Researcher: The target is a four-helix bundle protein from Chryseobacterium: MQPKKLSKEEIFELTSQIRRSFASIGYNISEGSGRNSDKEFANFINIALGSSNKAENQLILAKIWITLRKMIIKIFYPD

The starting design is an 80-residue minibinder: DDDDDDEDEEDEETLDILDAAIDDIEEILSVLKELRKVNDEFQANNGGDDDDEDDEERMKELTKLLMAKFERFQKILSKL

Structure prediction before any mutation:
């Protein structure tokens, strides 16, 4: 029975989603008041929250999967 | 025997990396929630000149912190 891990493609997608939303936040602050509308900034924050929550959930699921796999192995193949 | 495939050791390292990544993303979420709170207060105050500049500087500081934590997050994930 092989462990199921978070694939490298899933890791790349997680970081890409977060990177884009965080870059938007940093860009809006760096551009100053002329391009930093309060409503656009709030929208970028909300997107970053969503992306970060998604990343956390996927990381937690990956952790749970490995933990469950280890428990299943110990039940059927005790050392 | 140590040369054999030891999936338990690899799994333990992966779990440690995942734990560190989860800890960092939870910090990121906390900073983002504070950033949104400050931004919402900024919009609610609408036109308080002195308060607007204090809120804007606070948002800049939170954004810097956010970027630092995300960079650390990427480094942690690169180990997977």
């Amino acid at each position: 029975m092989q462990p199921k891990k978070l694939s490298k493609e899933e890791i790349f997608e997680l970081t890409s989603q977060i990177r884009r939303s965080f870059a938007s936040i940093g860009y809006n602050i760096s551009e100053g008041s002329g391009r930093n509308s309060d409503k656009e900034f709030a929208n970028f924050i909300n997107i970053a929250l969503g992306s970060s929550n998604k990343a956390e959930n996927q990381l937690i699921l990956a952790k749970i999967w490995i933990t469950l796999r280890k428990m299943i192995i110990k039940i059927f193949y005790p050392d | 025997d140590d040369d054999d495939d030891d999936e338990d050791e690899e799994d333990e390292e992966t779990l440690d990396i995942l734990d560190a990544a989860i800890d960092d993303i939870e910090e990121i979420l906390s900073v983002l929630k504070e950033l949104r709170k400050v931004n919402d207060e900024f919009q609610a105050n609408n036109g308080g000149d002195d308060d607007d500049e204090d809120d804007e500087e606070r948002m800049k500081e939170l954004t810097k912190l956010l970027m630092a934590k995300f960079e650390r997050f990427q480094k942690i994930l690169s180990k997977l």

Where do they meet?

Modeller: The binder's first helix runs from basic target residues K63, R69 and K70, past nonpolar L59, L49 and I45, to D38. Its second covers target I18, F22 and I29. All structures and changes in binding here are predictions, not measurements.

Researcher: What does F70I do to the binder?

Modeller: F70, in the second helix, rests against target F22. The mutation is predicted to boost binding, so this mutant becomes the parent, the design that mutations build on. Isoleucine keeps that contact, while binder M67 reaches target G26 and binder Q74 hydrogen-bonds to the target's R19 backbone. A smaller side chain may let the helix settle closer.

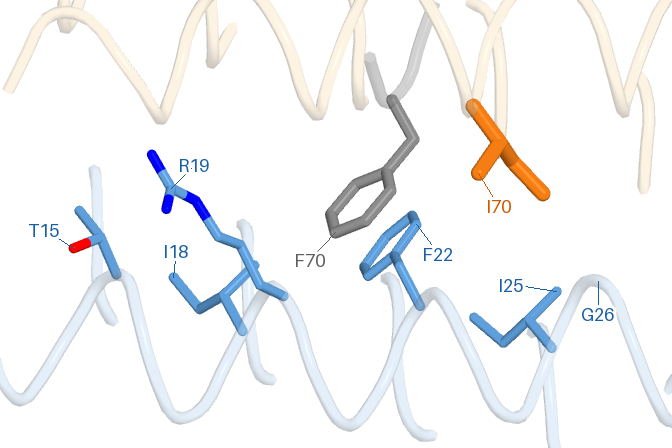
F70I near target F22 and G26, with the old side chain gray, the new orange and target residues blue. The close-ups each come from a single predicted structure, whose polar contacts are dashed; only those that persist from model to model count as bonds in the text.

Researcher: And L18E with I70T?

Modeller: L18 lies against target A62 and K63, and I70 against F22. Predicted binding is much weaker. Glutamate only grazes target K63 and I66, and threonine shifts to target I25 and G26. Making either nonpolar contact polar could be costly.

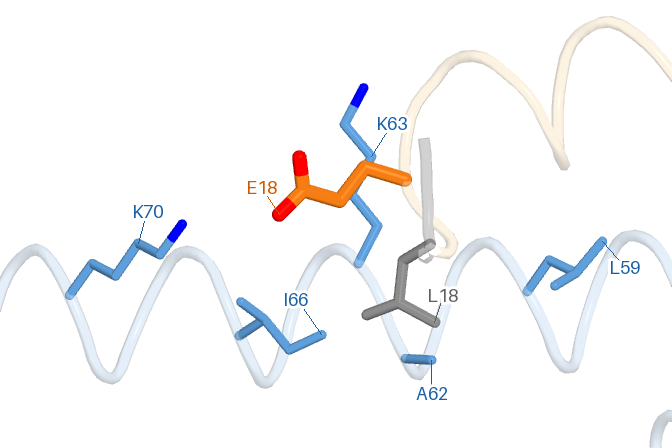
L18E beside target A62, K63 and I66.

Researcher: What about D19R, A21V, L29V and L32Y?

Modeller: D19 forms a salt bridge with target K63, A21 skims L59, L29 meets S52, and L32 covers A48 and L49. The mutant underperforms badly in silico. It has no reliable placement on the target, so charge repulsion at arginine and crowding by tyrosine are only guesses.

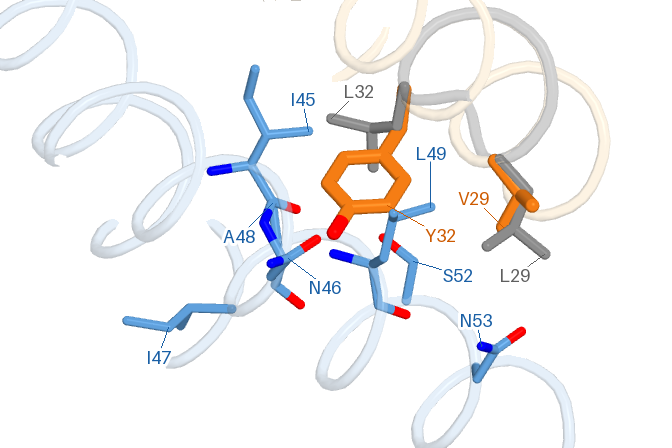
L32Y and L29V, laid onto the parent's pose, near target A48, L49 and S52.

Researcher: T14W, L15K, L18M and I25L?

Modeller: T14, L15 and L18 share the target patch of A62, K63 and I66, while binder I25 touches target F22, S52 and E56. The modelled interaction gets far weaker. Tryptophan reaches further across the target, but lysine finds no steady partner, and the methionine and new leucine shift toward target L59. Disturbing that patch may outweigh the added contact.

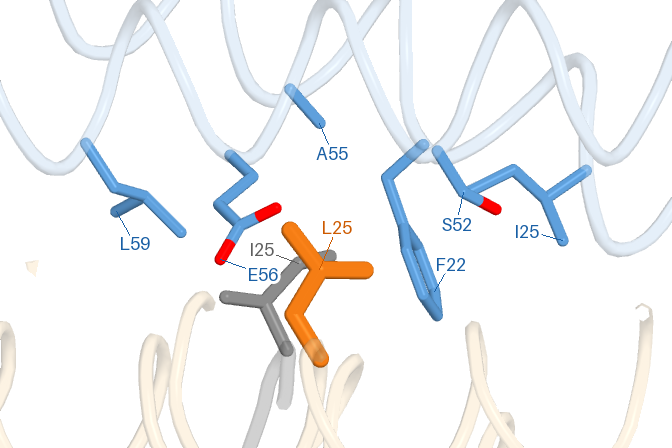
I25L among target F22, E56 and L59.

Researcher: D8I alone?

Modeller: D8 just brushes target K70. The mutation is predicted to be neutral and is not kept. Isoleucine makes no lasting contact, suggesting a peripheral position.

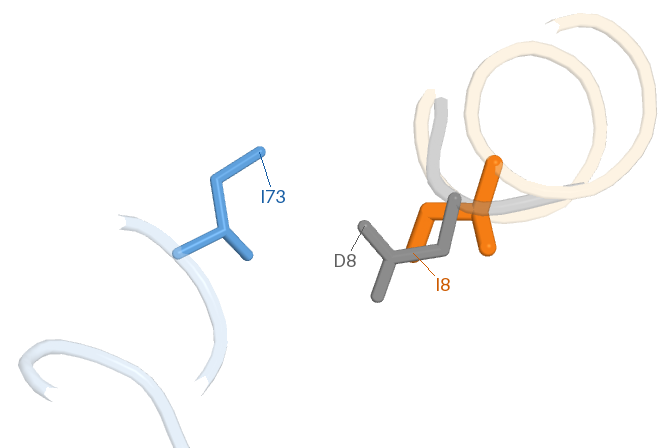
D8I with target I73.

Researcher: How do E7M, L29G, L32F and L77Y fare?

Modeller: E7 pairs with target K5, L29 meets S52, L32 covers A48 and L49, and L77 lies on T15, I18 and R19. The set is predicted to be strongly deleterious. Phenylalanine adds target I25 and I29, but the other new residues make only glancing contact. Glycine may also destabilize the helix.

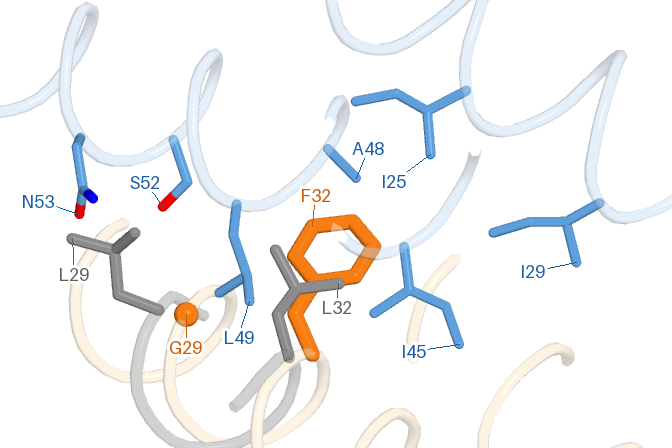
L32F and L29G near target A48, L49 and S52.

Researcher: E7D, F42Y, M67A and F73V?

Modeller: E7 pairs with target K5, F42 touches D38, M67 meets G26, and F73 spans I18, F22 and L59. Predicted binding is about the same, and the parent stays. Aspartate switches to target K8, tyrosine keeps D38, alanine loses contact and valine retains only F22. Gains along the first helix may compensate.

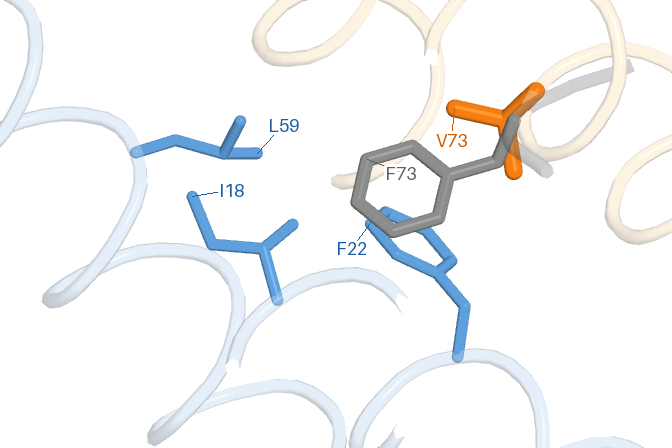
F73V beside target I18, F22 and L59.

Researcher: What of T63V?

Modeller: T63 lightly touches target I29 and F41. The modelled interaction hardly changes, so threonine stays. Valine, similar in shape but nonpolar, sits more firmly on target I29, apparently to little benefit.

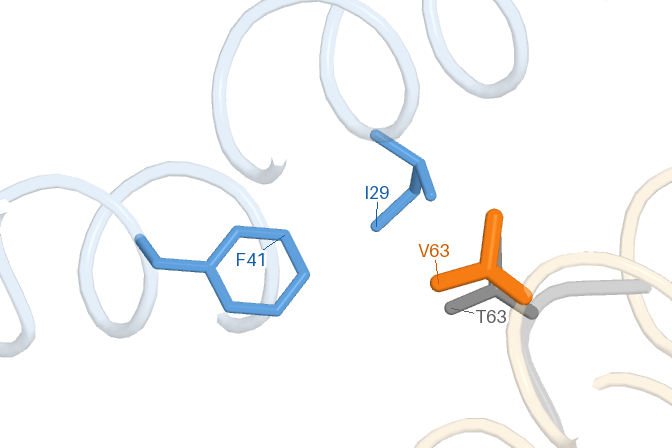
T63V near target I29 and F41.

Researcher: And L15F?

Modeller: L15 leans on target K63 and I66. This is predicted to be neutral and is not carried forward. Phenylalanine keeps the same partners, so the site seems to accept a ring without rewarding it.

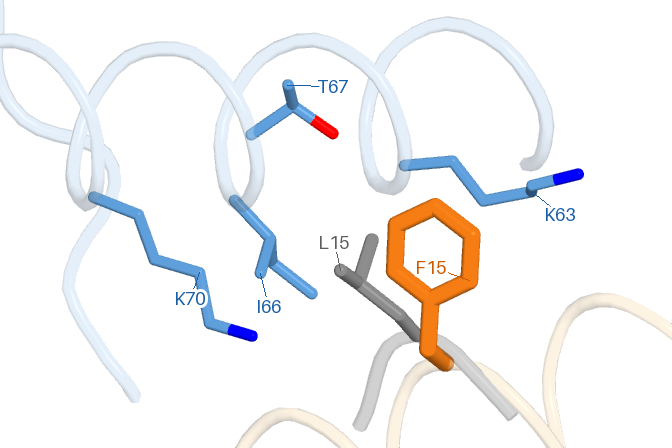
L15F beside target K63 and I66.

Researcher: A21G with L35K?

Modeller: A21 skims target L59, and L35 rests on F41 and I45. The pair is predicted to diminish binding. Glycine still skims its partner, while lysine only grazes that nonpolar patch. A charge there, a more flexible helix, or both could be responsible.

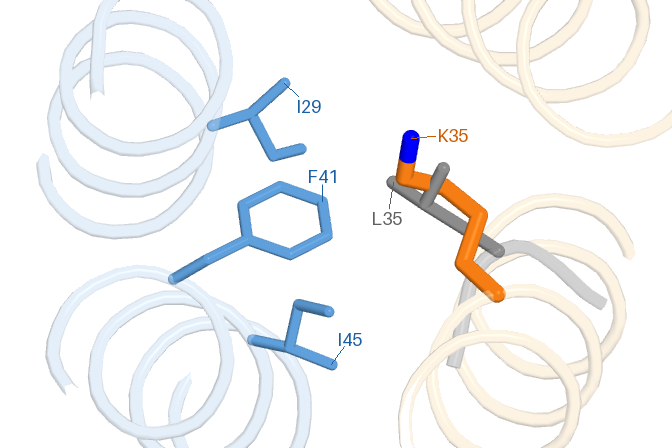
L35K near target F41 and I45.

Researcher: L29I with N39H?

Modeller: L29 meets target S52, while N39 touches target I45 and hydrogen-bonds to the D38 backbone. Predicted binding is stronger, and both mutations enter the parent. Isoleucine adds target N53. Histidine keeps the hydrogen bond and lies against target D38, F41, A42 and I45. Fuller packing at either position may explain the gain.

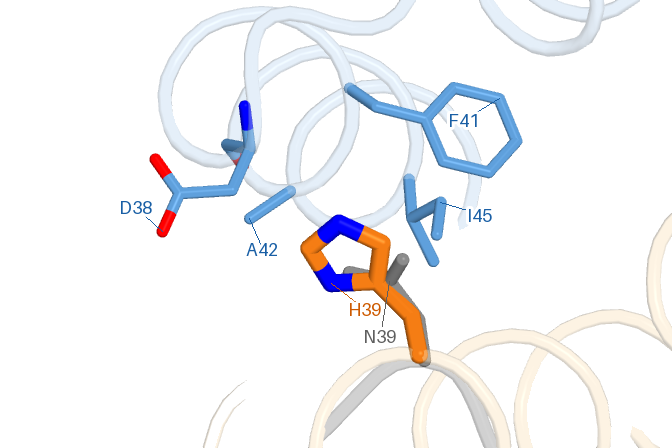
N39H among target D38, F41, A42 and I45.

Researcher: What happens with E12A, I25V, Q43T and Q74I?

Modeller: E12 pairs with target K70, and binder I25 touches F22, S52, A55 and E56. Q43 meets target D38, and Q74 hydrogen-bonds to the R19 backbone. The mutant outperforms the parent in silico and replaces it. The salt bridge and hydrogen bond go, valine gives up target A55, and threonine keeps D38. Binder I74 now spans target R19, F22 and A23, a plausible source of the gain, though no mutation is isolated.

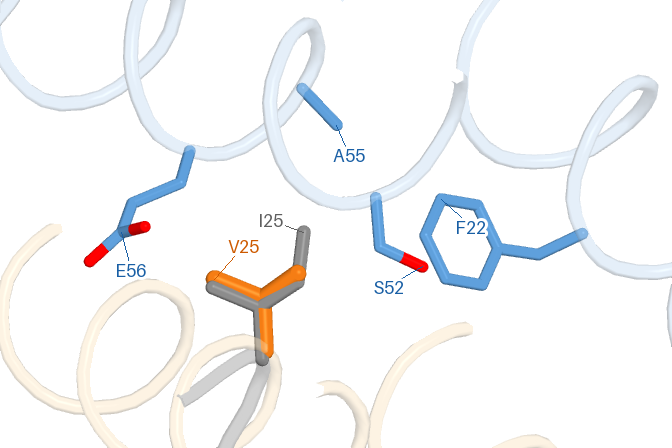
I25V near target F22, S52, A55 and E56.

Researcher: E7K, L18F, M59I and I74P?

Modeller: E7 pairs with target K5 and R69, L18 meets A62 and K63, M59 has no steady partner, and I74 spans R19, F22 and A23. The modelled interaction gets weaker. Phenylalanine spreads further and isoleucine brushes target F41, but lysine loses the salt bridges and proline loses contact. Proline probably also distorts the second helix.

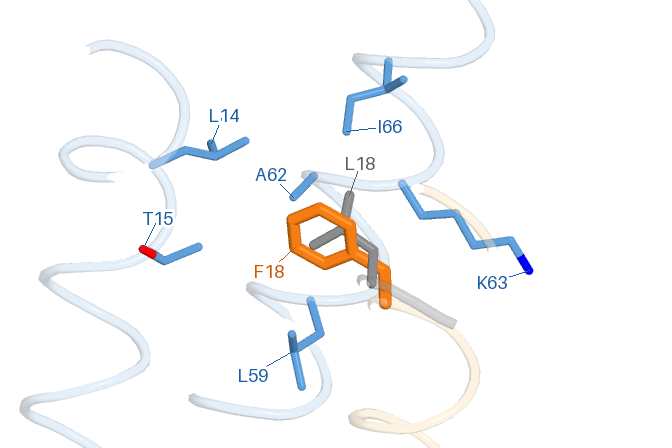
L18F among target T15, L59, A62 and I66.

Researcher: L18E, K33L, F42Y and L77Y?

Modeller: L18 meets target A62 and K63, K33 skims L49, F42 now lacks a steady partner, and L77 covers T15, I18 and R19. Predicted binding is far weaker. The new leucine and both tyrosines find contacts, but glutamate scarcely reaches the target. Both mutants carrying L18E fare poorly, which suggests, without isolating it, that this position needs a nonpolar side chain.

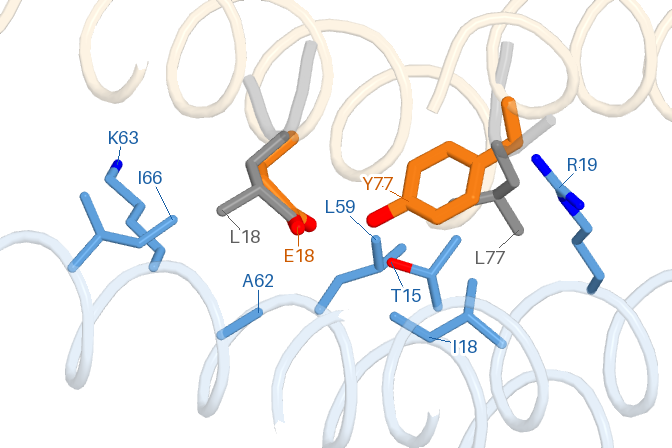
L77Y and L18E near target T15, I18, L59 and A62.

Researcher: What about reverting with H39N?

Modeller: H39 touches target D38, F41, A42 and I45. The reversion is predicted to be neutral, and histidine stays. Asparagine keeps the backbone hydrogen bond and target F41, while binder F42 regains D38. The ring seems dispensable here, hinting that L29I mattered more in that earlier pair.

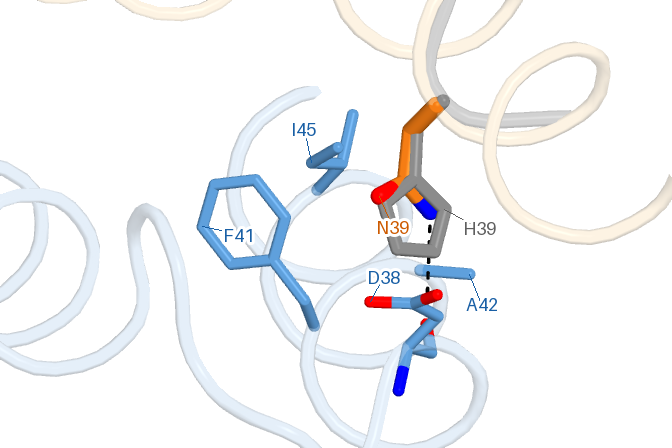
H39N beside target D38 and F41.

Researcher: L32I, L35N, L66Y and L77V?

Modeller: L32 covers target A48 and L49, L35 meets I45, L66 meets target I29, and L77 covers T15, I18 and R19. Together the mutations are predicted to diminish binding sharply. Isoleucine and tyrosine keep their partners, but asparagine makes only faint contact and valine loses target I18. Thinner nonpolar packing on both helices is a likely cause.

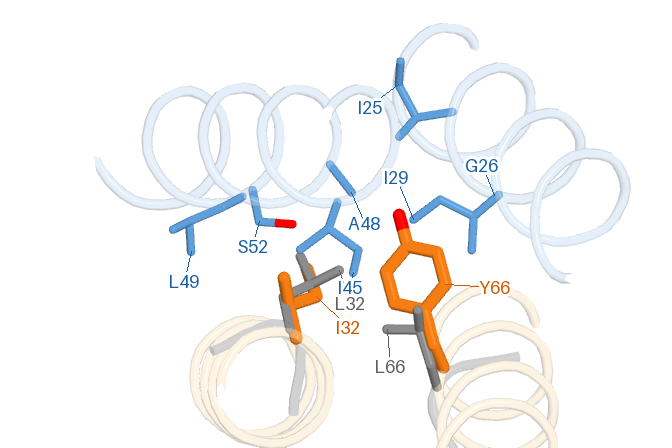
L32I and L66Y near target I29, A48 and L49.

Researcher: And L80K?

Modeller: L80, at the binder's C-terminus, rests on target I11 and T15. The mutant underperforms in silico. Lysine holds no steady contact, so even this terminal leucine appears to be a useful hydrophobic anchor.

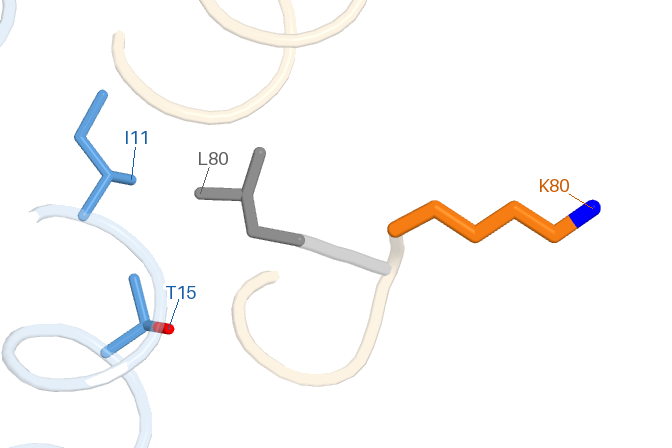
L80K beside target I11 and T15.

Researcher: K33I, L66V, I74V and L80H?

Modeller: K33 skims target L49, L66 meets target I29, I74 spans R19, F22 and A23, and L80 covers I11 and T15. The modelled interaction gets much weaker. Binder I33 and V66 touch only lightly, while V74 and H80 have no stable partners. The second helix probably loses its grip in several places.

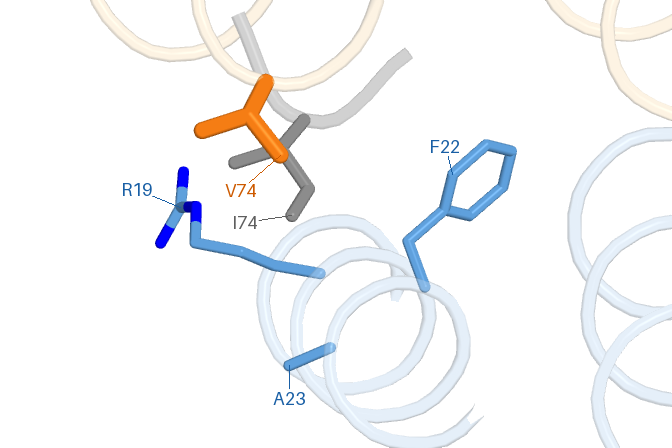
I74V near target R19, F22 and A23.

Researcher: Which design is best overall?

Modeller: The one carrying E12A, I25V, L29I, N39H, Q43T, F70I and Q74I, whose predicted binding is far stronger than the starting design's: DDDDDDEDEEDAETLDILDAAIDDVEEIISVLKELRKVHDEFTANNGGDDDDEDDEERMKELTKLLMAKIERFIKILSKL

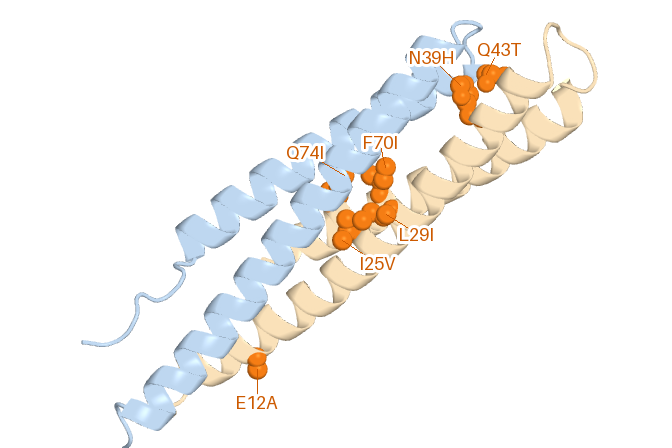
The final complex, with the target pale blue, the binder pale orange and side chains that differ from the start as orange spheres.

Researcher: So what does this target want from a binder?

Modeller: The predictions favor a mostly aliphatic face on both helices. On the first, that means leucine at 18 against target A62 and K63, branched residues at 25 and 29 around S52, and leucines at 32 and 35 over A48, L49 and I45. On the second, they favor isoleucines at 70 and 74 around target F22, and leucines at 77 and 80 around T15.

At the edges, the favored design sets acidic residues at 7 and 19 against target K5, R69 and K63, and histidine or asparagine at 39 can hydrogen-bond to the target's D38 backbone. Binder positions 8, 15 and 63 tolerate some change. The predictions disfavor charges on the nonpolar face, glycine or proline within the helices, and shortening the leucine or isoleucine at 66, 74 and 77, although among these only the cost of L80K is seen in isolation.